The target is a DUF4286 family protein from Emticicia, and the binder is a nanobody (VHH). The site combines a helical stretch of the target with neighboring beta strands.

Target sequence: MLIFNITFNVESRISEQWIKWMKTNFIPVALETKLPKDIKVMRLLNEKENEDKTYAFQFHFKNMEDFMQFEMQHRERISDRYQMLFRGKLVEFTTLLQEV

Starting nanobody: DVQLVESGGGLVQPGGSLRLSCAASGFTDSIIIMGWFRQAPGKEREFIGAIKVSNGKTFYAVSVKGRFTISRDNSKNTLYLQMNSLRPEDTAVYYCAALVHDAATGNLIFYWGQGTLVTVSS

Predicted structure:
């Protein structure tokens, strides 16, 4: 089982608008591909006042095939949508994890 | 920073065999996974298989398991795809891919070759 994790650092003033949009538009579109089995969304709770907000989106894939197919066929298209809407207001960091 | 060059494509008869090569160059120490994809006429690009560079573990799509074998020459950063028992439906452009972990940014980046055509036909 693989987890593809995207950590977003998002400007505080647009973070509520952004997370609402991601849950309403990004997550359903990603799940509609039928490649990730689930997507868990987490928020960092230990943030200082006036800090940007940090969210983790954890995509659960059954195997390497589903992850590679998702990255090749869908990731850019889906990511372009939020990059267009929130240009310059977020930064992302990605990792790939395997259960040991 | 990583370049991938495929070779070995061509015309082959049904039941035949063909071996594809993919030479990786540039900053190849950051490659964590190499793999093969293909795109048949009128179809989406599909995953064939991959190899994890650190330990040589291989992964295959169900559609090719048992007929195709992925291997890597550790000394030359060359990925191979051995294709046996070829069928007309294996006709496609075959792409080499490398998944690279950029330690400076922490992001995963795919690099692609230009593709090599395999035609399985009488």
């Amino acid at each position: 089982m693989l987890i593809f994790n995207i950590t977003f650092n998002v400007e505080s003033r647009i973070s509520e608008q952004w997370i609402k949009w991601m849950k309403t538009n990004f997550i359903p579109v990603a799940l509609e591909t039928k490649l990730p089995k689930d997507i868990k969304v987490m928020r960092l709770l230990n943030e200082k006042e006036n800090e940007d907000k940090t969210y983790a989106f954890q995509f659960h894939f059954k195997n390497m095939e589903d992850f590679m197919q998702f990255e090749m066929q869908h990731r850019e298209r889906i990511s372009d949508r939020y990059q267009m809407l929130f240009r310059g207001k977020l930064v992302e960091f990605t990792t790939l994890l395997q259960e040991v | 920073d990583v370049q991938l060059v495929e070779s070995g494509g061509g015309l082959v008869q049904p039941g035949g065999s063909l071996r594809l090569s993919c030479a990786a160059s540039g900053f190849t120490d950051s490659i964590i996974i190499m793999g093969w994809f293909r795109q048949a006429p009128g179809k989406e690009r599909e995953f064939i298989g991959a190899i994890k560079v650190s330990n040589g573990k291989t992964f295959y799509a169900v559609s090719v398991k048992g007929r195709f074998t992925i291997s890597r020459d550790n000394s030359k950063n060359t990925l191979y795809l051995q294709m046996n028992s070829l069928r007309p439906e294996d006709t496609a452009v075959y792409y080499c891919a490398a998944l690279v972990h950029d330690a400076a940014t922490g992001n995963l980046i795919f690099y692609w070759g230009q593709g090599t055509l395999v035609t399985v036909s009488s």

All structures and binding outcomes here are computed from models of the complex, and none is measured. Residues are numbered sequentially along each chain, without an antibody numbering scheme.

At the start, nanobody framework residues Phe37, Phe47 and Trp112 cover target Met68 and Met72, while Ile33 of CDR1 and Phe59 of CDR2 meet target Met64. In CDR3, Leu99 and Phe110 face the helical stretch, and Asn107 and Leu108 hydrogen-bond to target Thr94 on a strand. Each step mutates the parent sequence, meaning the best nanobody so far, and is compared with it.

What does I33Y+F110L do in CDR1 and CDR3?

Prediction: The pair is predicted to be tolerated, and the parent sequence stays. Tyr33 rests on target Met64 as isoleucine did. Leu110 keeps the contacts with target Met68 and Glu71 and adds Met72, while framework backbone hydrogen bonds to target Gln69 disappear. Gains and losses may cancel.

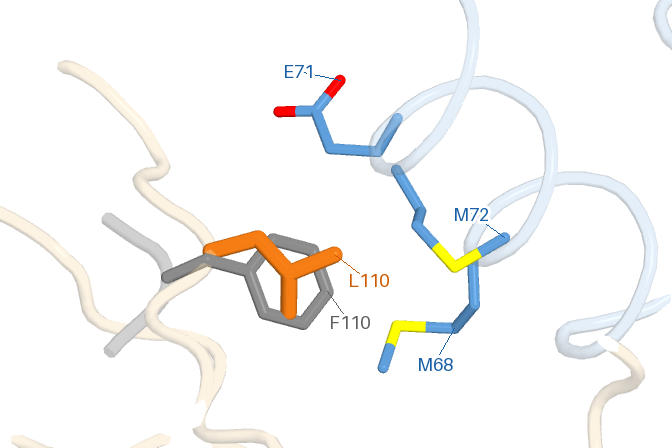
F110L is shown with the old side chain in gray, the new one in orange, and target Met68, Glu71 and Met72 in blue. In every panel, a dashed line is a polar contact in that particular model; the description keeps to bonds found in a majority of the models.

What happens when G106A adds a methyl group to CDR3?

Prediction: Predicted affinity is about the same, so the mutation is not kept. Glycine only grazes target Phe93 and Thr94, whereas alanine sits against the Phe93 ring. Lost backbone hydrogen bonds from nanobody Arg45 and Phe47 to target Gln69 may offset this small nonpolar contact.

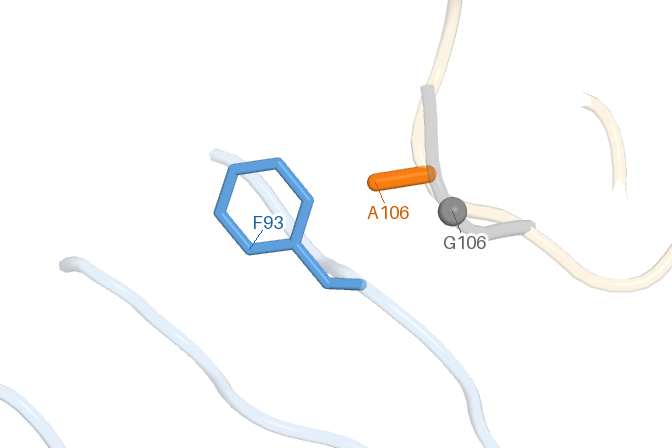
G106A is shown beside target Phe93.

How does the CDR3 pair H101Y+N107K fare?

Prediction: Predicted affinity increases, and both mutations enter the parent sequence. Tyr101 brushes target Thr94, where histidine had no lasting contact. Lys107 gives up asparagine's hydrogen bonds to Thr94 and lies against target Glu92. A positive side chain plausibly suits that acidic neighbor, although this step cannot divide the credit.

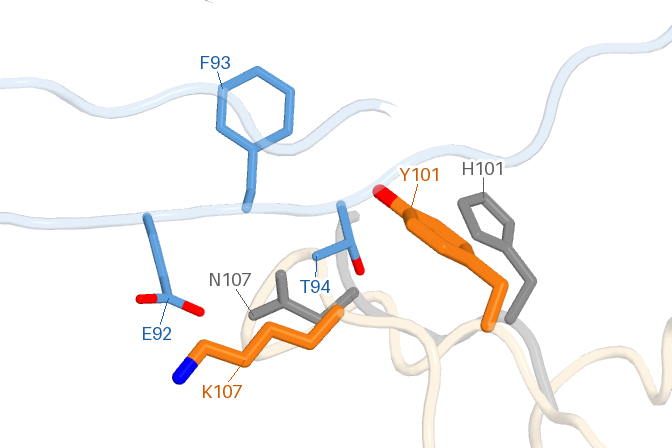
H101Y+N107K is shown with target Glu92, Phe93 and Thr94.

What follows from K57M+G106R, in CDR2 and CDR3?

Prediction: This variant is predicted to bind better and becomes the parent sequence. Position 57 only skims target Gln98, before and after. Arg106 keeps the backbone-to-backbone hydrogen bond that glycine now makes with target Thr94 and adds packing against Phe93. A long side chain lying on an aromatic ring is a plausible benefit, but neither mutation is tested alone.

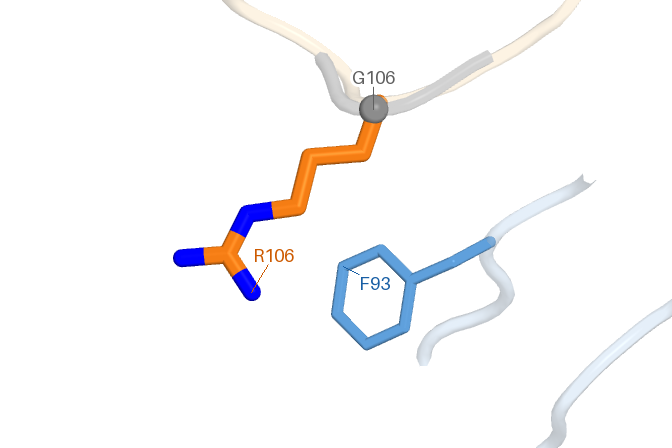
G106R is shown next to target Phe93.

What if L99Y+L108I replaces both CDR3 leucines?

Prediction: The variant is expected to be a weaker binder and is dropped. Position 99 trades target Phe67 for Met68, which gains contact with nanobody Ala50 but loses Phe110. Ile108 retains the backbone hydrogen bond to target Thr94 but no longer packs against it or Phe4. Either tyrosine's bulk or isoleucine's branching could spoil the fit.

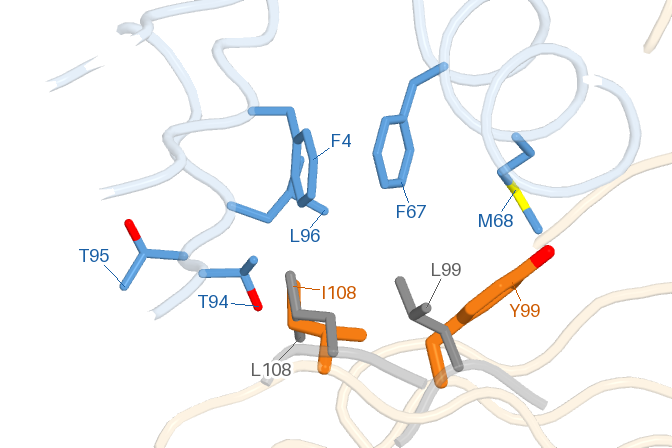
L99Y+L108I is shown among target Phe4, Phe67, Met68, Thr94, Thr95 and Leu96.

How does L108F behave on its own?

Prediction: Predicted affinity decreases, so leucine stays. The ring still lies along target Thr94, Thr95 and Leu96, but loses the Phe4 contact and its backbone hydrogen bond to Thr94, although nanobody Arg106 gains one there. Shape seems to matter here as well as hydrophobicity.

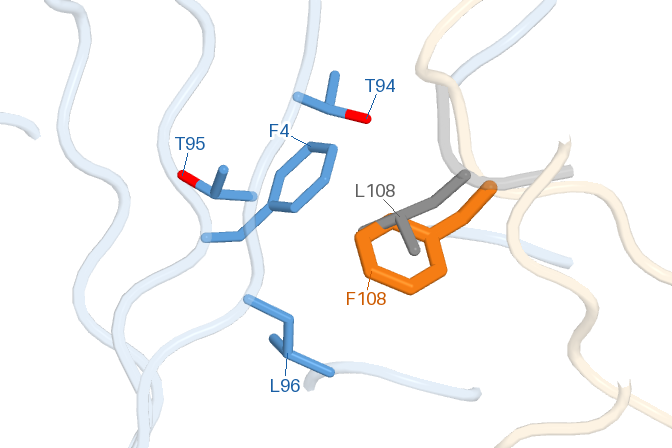
L108F is shown with target Phe4, Thr94, Thr95 and Leu96.

What comes of reversing a charge with K107E?

Prediction: The mutation is predicted to be damaging and is discarded. Glu107 lies against target Glu92 as lysine did, but now brings negative charges together. Repulsion is the likely cause, which supports a role for lysine's charge.

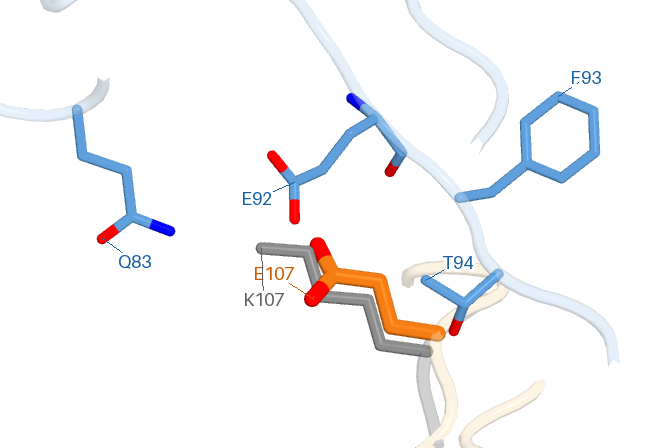
K107E is shown near target Gln83, Glu92, Phe93 and Thr94.

What is the effect of two new CDR3 aromatics, T105F+K107Y?

Prediction: Predicted affinity decreases sharply, and the parent sequence stands. Beforehand, Thr105 lightly touches target Glu92 and Phe93, and Lys107 rests on Glu92. The variant cannot be placed reliably on the target, so contacts cannot explain the loss.

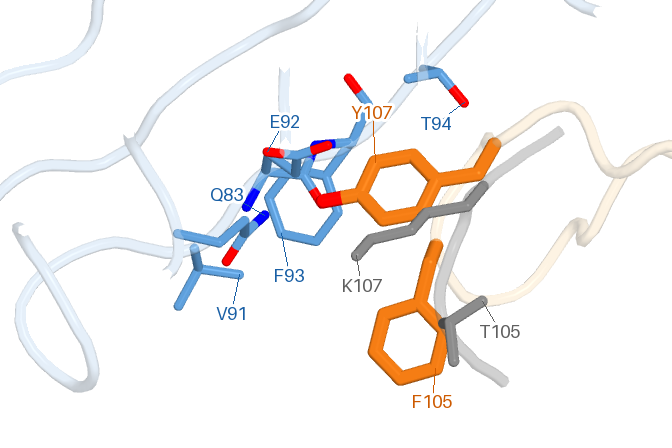
T105F+K107Y is overlaid on the parent sequence's pose, near target Gln83, Val91, Glu92, Phe93 and Thr94.

Where does M57F+F110Y lead?

Prediction: The pair is predicted to bind worse and is left behind. Phe57 loses methionine's faint contact with target Gln98. Tyr110 keeps target Glu71 but exchanges Met68 for Met72. Its hydroxyl may shift the ring on the helical surface, though either mutation could be responsible.

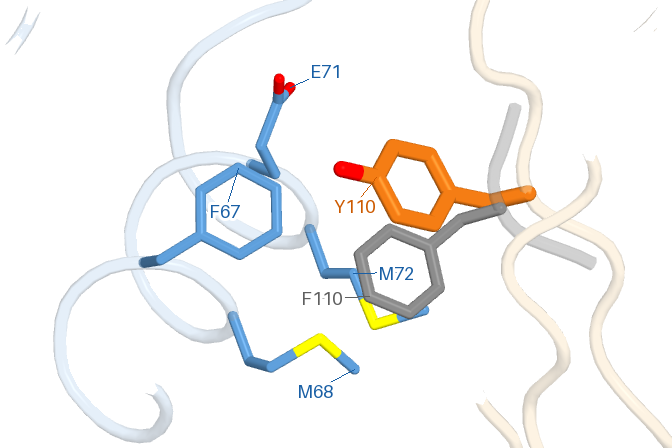
F110Y is shown against target Phe67, Met68, Glu71 and Met72.

What does a positive charge from T105K do in CDR3?

Prediction: Predicted affinity hardly moves, and threonine is retained. Both side chains only graze target Glu92 and Phe93, so this position probably lies too far out for lysine to benefit from the acid.

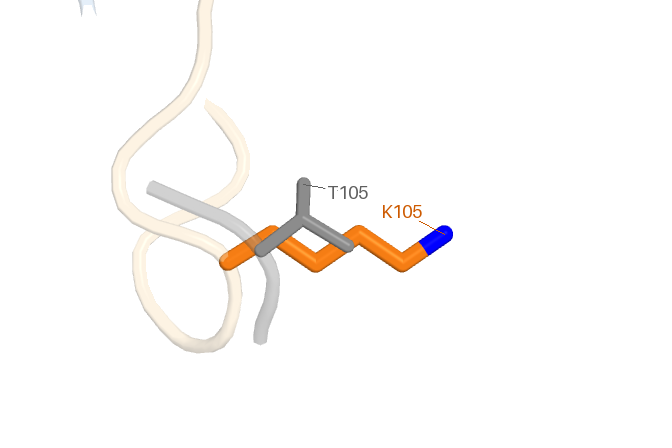
T105K is shown with no target residue close enough to draw.

How do K52S+K107Y, in CDR2 and CDR3, act together?

Prediction: A weaker binder is expected, and neither mutation is kept. Ser52 loses a slight contact with target Gln98. Tyr107 stays against target Glu92 and hydrogen-bonds to it and Gln83, while nanobody Leu108 loses target Thr95. The new hydrogen bonds may not repay the loss of positive charge, though the two mutations are not separated.

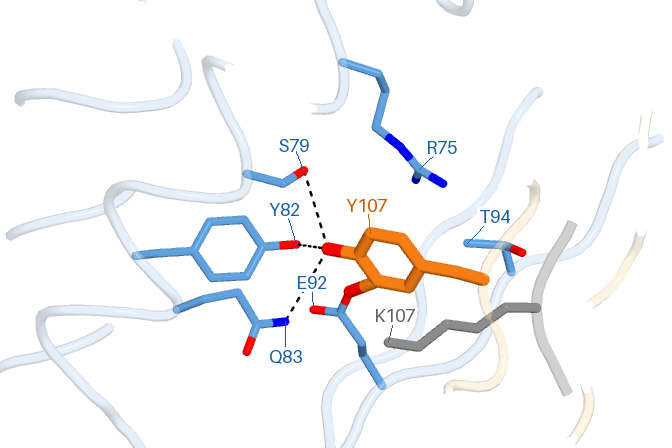
K107Y is shown with target Arg75, Ser79, Tyr82, Gln83, Glu92 and Thr94.

What happens with the smaller side chain of Y101V?

Prediction: The variant is predicted to bind worse, so tyrosine remains. Valine loses the light touch on target Thr94, and nanobody Leu108 comes away from target Thr95 and Leu96. Tyrosine may therefore help by supporting the shape of CDR3.

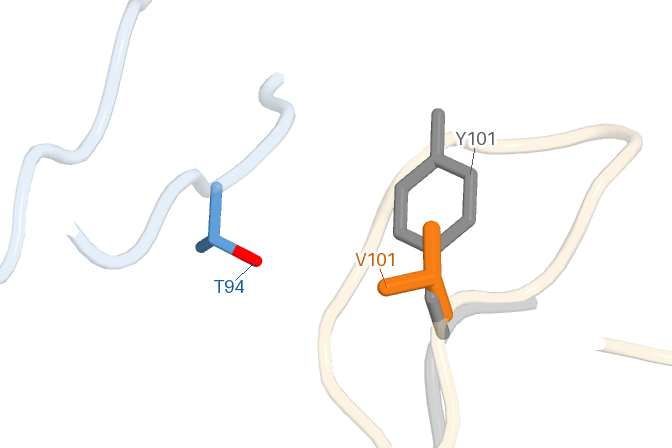
Y101V is shown beside target Thr94.

What if F110R exchanges a CDR3 ring for a positive charge?

Prediction: Predicted affinity increases greatly, and the mutation joins the parent sequence. Phenylalanine lay against target Met68 and Glu71. Arginine runs along Glu71, Met72 and Glu76 and forms salt bridges with both glutamates. Nanobody Leu99 now reaches target Met68 and Glu71, and Phe37 reaches target Gln69.

The charge pairing apparently outweighs several costs: positive target Arg75 is close by, nanobody Arg45 loses its backbone hydrogen bond to target Gln73, and Leu108 stops packing against target Thr94 and Thr95.

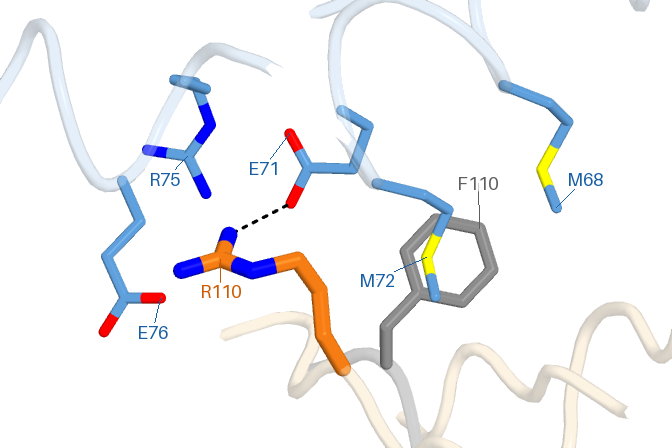
F110R is shown with target Met68, Glu71, Met72, Arg75 and Glu76.

How does CDR3 respond to the threonines of Y101T+R106T?

Prediction: The pair is predicted to be severely damaging and is rejected. Thr101 loses tyrosine's slight contact with target Thr94. Thr106 loses both the packing against target Phe93 and the backbone hydrogen bond to Thr94. Since glycine can make that bond, threonine's branching or weaker support from position 101 may be disturbing the loop.

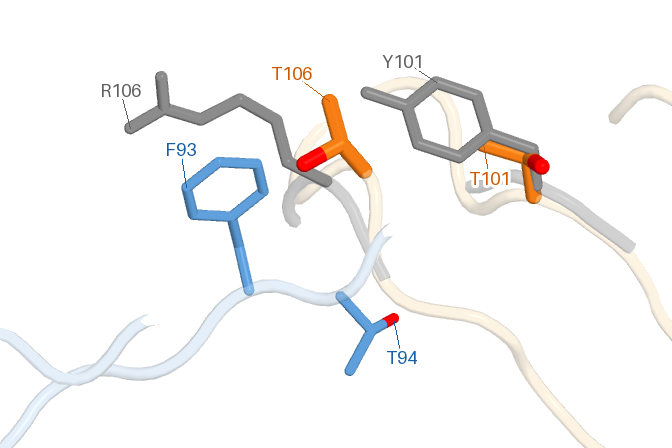
Y101T+R106T is shown near target Phe93 and Thr94.

What results when K107I+R110F makes two charged positions nonpolar?

Prediction: The variant is expected to be a much weaker binder, and the parent sequence holds. Ile107 only skims target Glu92, where lysine sat closely. Phe110 returns to target Met68 without the salt bridges to Glu71 and Glu76, and the surrounding contacts revert. Undoing F110R probably explains much of the loss, leaving isoleucine's share uncertain.

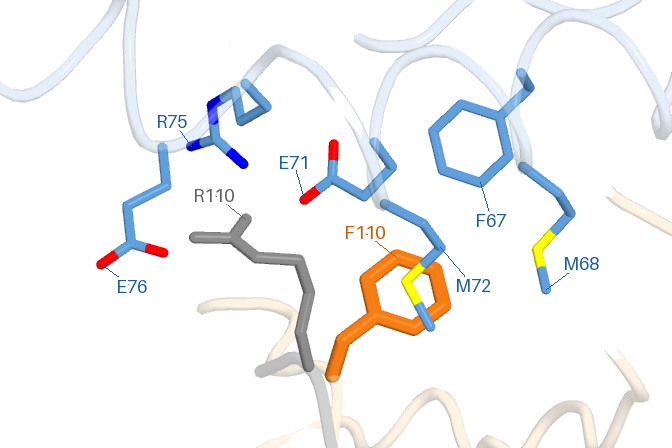
R110F is shown among target Phe67, Met68, Glu71, Met72, Arg75 and Glu76.

What about a flexible polar side chain, as in Y101Q?

Prediction: Predicted affinity decreases, and tyrosine is kept. Glutamine loses only the marginal contact with target Thr94, which hardly explains the result. As with valine, the loop may miss the support of the ring.

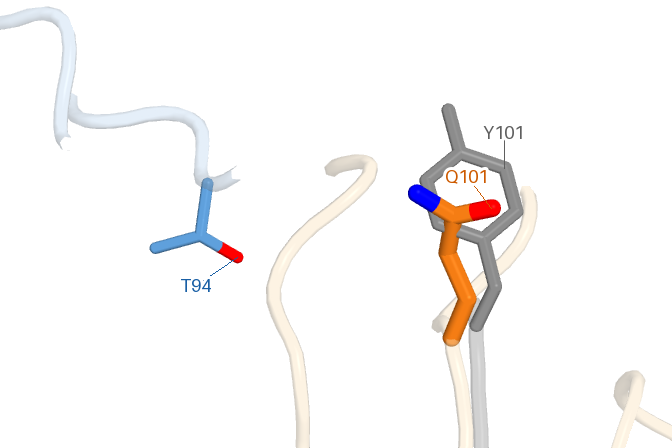
Y101Q is shown next to target Thr94.

What does K52L change in CDR2?

Prediction: The mutation is predicted to be tolerated but is not adopted. Lys52 hydrogen-bonds to target Gln98 in the current parent sequence, whereas leucine makes no stable contact. That bond seems to contribute little.

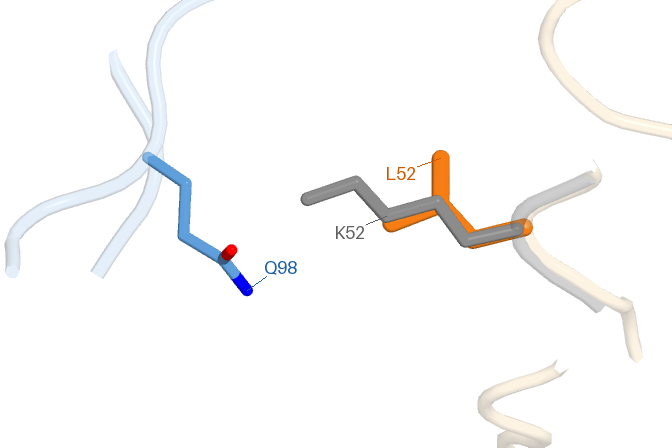
K52L is shown with target Gln98.

How does A98N fare at the base of CDR3?

Prediction: The variant is predicted to bind about equally well, and alanine stays. Both residues scarcely reach target Met72, so the added amide appears to find no partner on the target.

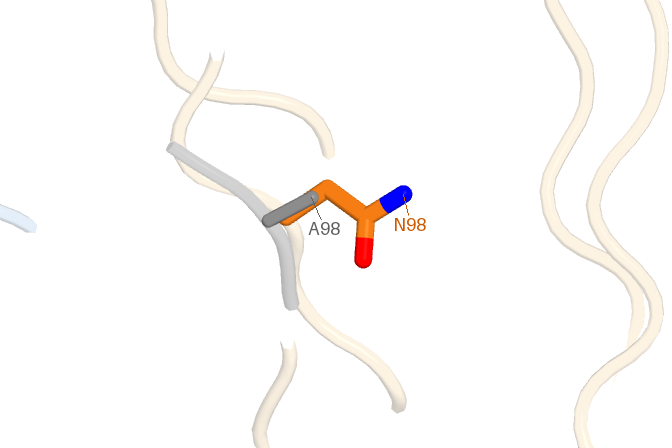
A98N is shown without target residues, as none is near enough to draw.

What is the outcome of R106G+K107Q in CDR3?

Prediction: This pair is predicted to bind worse and is set aside. Gly106 preserves the backbone hydrogen bond with target Thr94 but gives up the packing against Phe93. Neutral Gln107 only brushes target Glu92 and Thr94. Losing either long, positive side chain could loosen the hold on the strand.

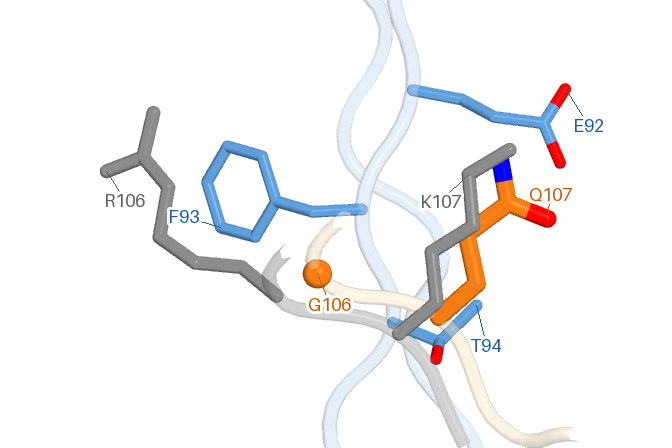
R106G+K107Q is shown with target Glu92, Phe93 and Thr94.

The best design overall carries K57M+H101Y+G106R+N107K+F110R. It is predicted to bind far better than the starting nanobody, and its interface is modeled with confidence.

Final nanobody: DVQLVESGGGLVQPGGSLRLSCAASGFTDSIIIMGWFRQAPGKEREFIGAIKVSNGMTFYAVSVKGRFTISRDNSKNTLYLQMNSLRPEDTAVYYCAALVYDAATRKLIRYWGQGTLVTVSS

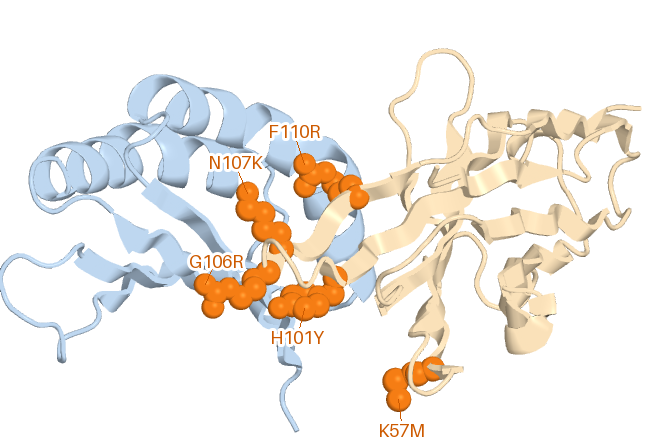
The final complex is shown with the target in pale blue, the nanobody in pale orange, and side chains that differ from the start as orange spheres.

What does this target want from a binder?

The predictions favor a nonpolar center with positive charges placed beside the target's glutamates. Nanobody Ile33, Phe37, Phe47, Phe59, Leu99 and Trp112 cover the helical patch around target Met64, Met68 and Met72, though most of these positions are never varied. The clearest single gain comes from arginine at 110, which pairs with target Glu71 and Glu76.

Along the strand, the predictions favor Lys107 beside target Glu92, Arg106 against target Phe93, and Leu108 reaching target Phe4, with the backbones of 106 and 108 hydrogen-bonded to target Thr94. They also favor tyrosine at 101 despite its slight contact. Nanobody positions 52, 98 and 105 tolerate the single mutations tried, and the contribution of Met57 is unresolved.

The predictions disfavor an acid at 107, phenylalanine at 108, and valine or glutamine at 101. The largest predicted losses come from paired mutations: aromatics at 105 and 107, threonines at 101 and 106, and nonpolar residues in place of the charges at 107 and 110.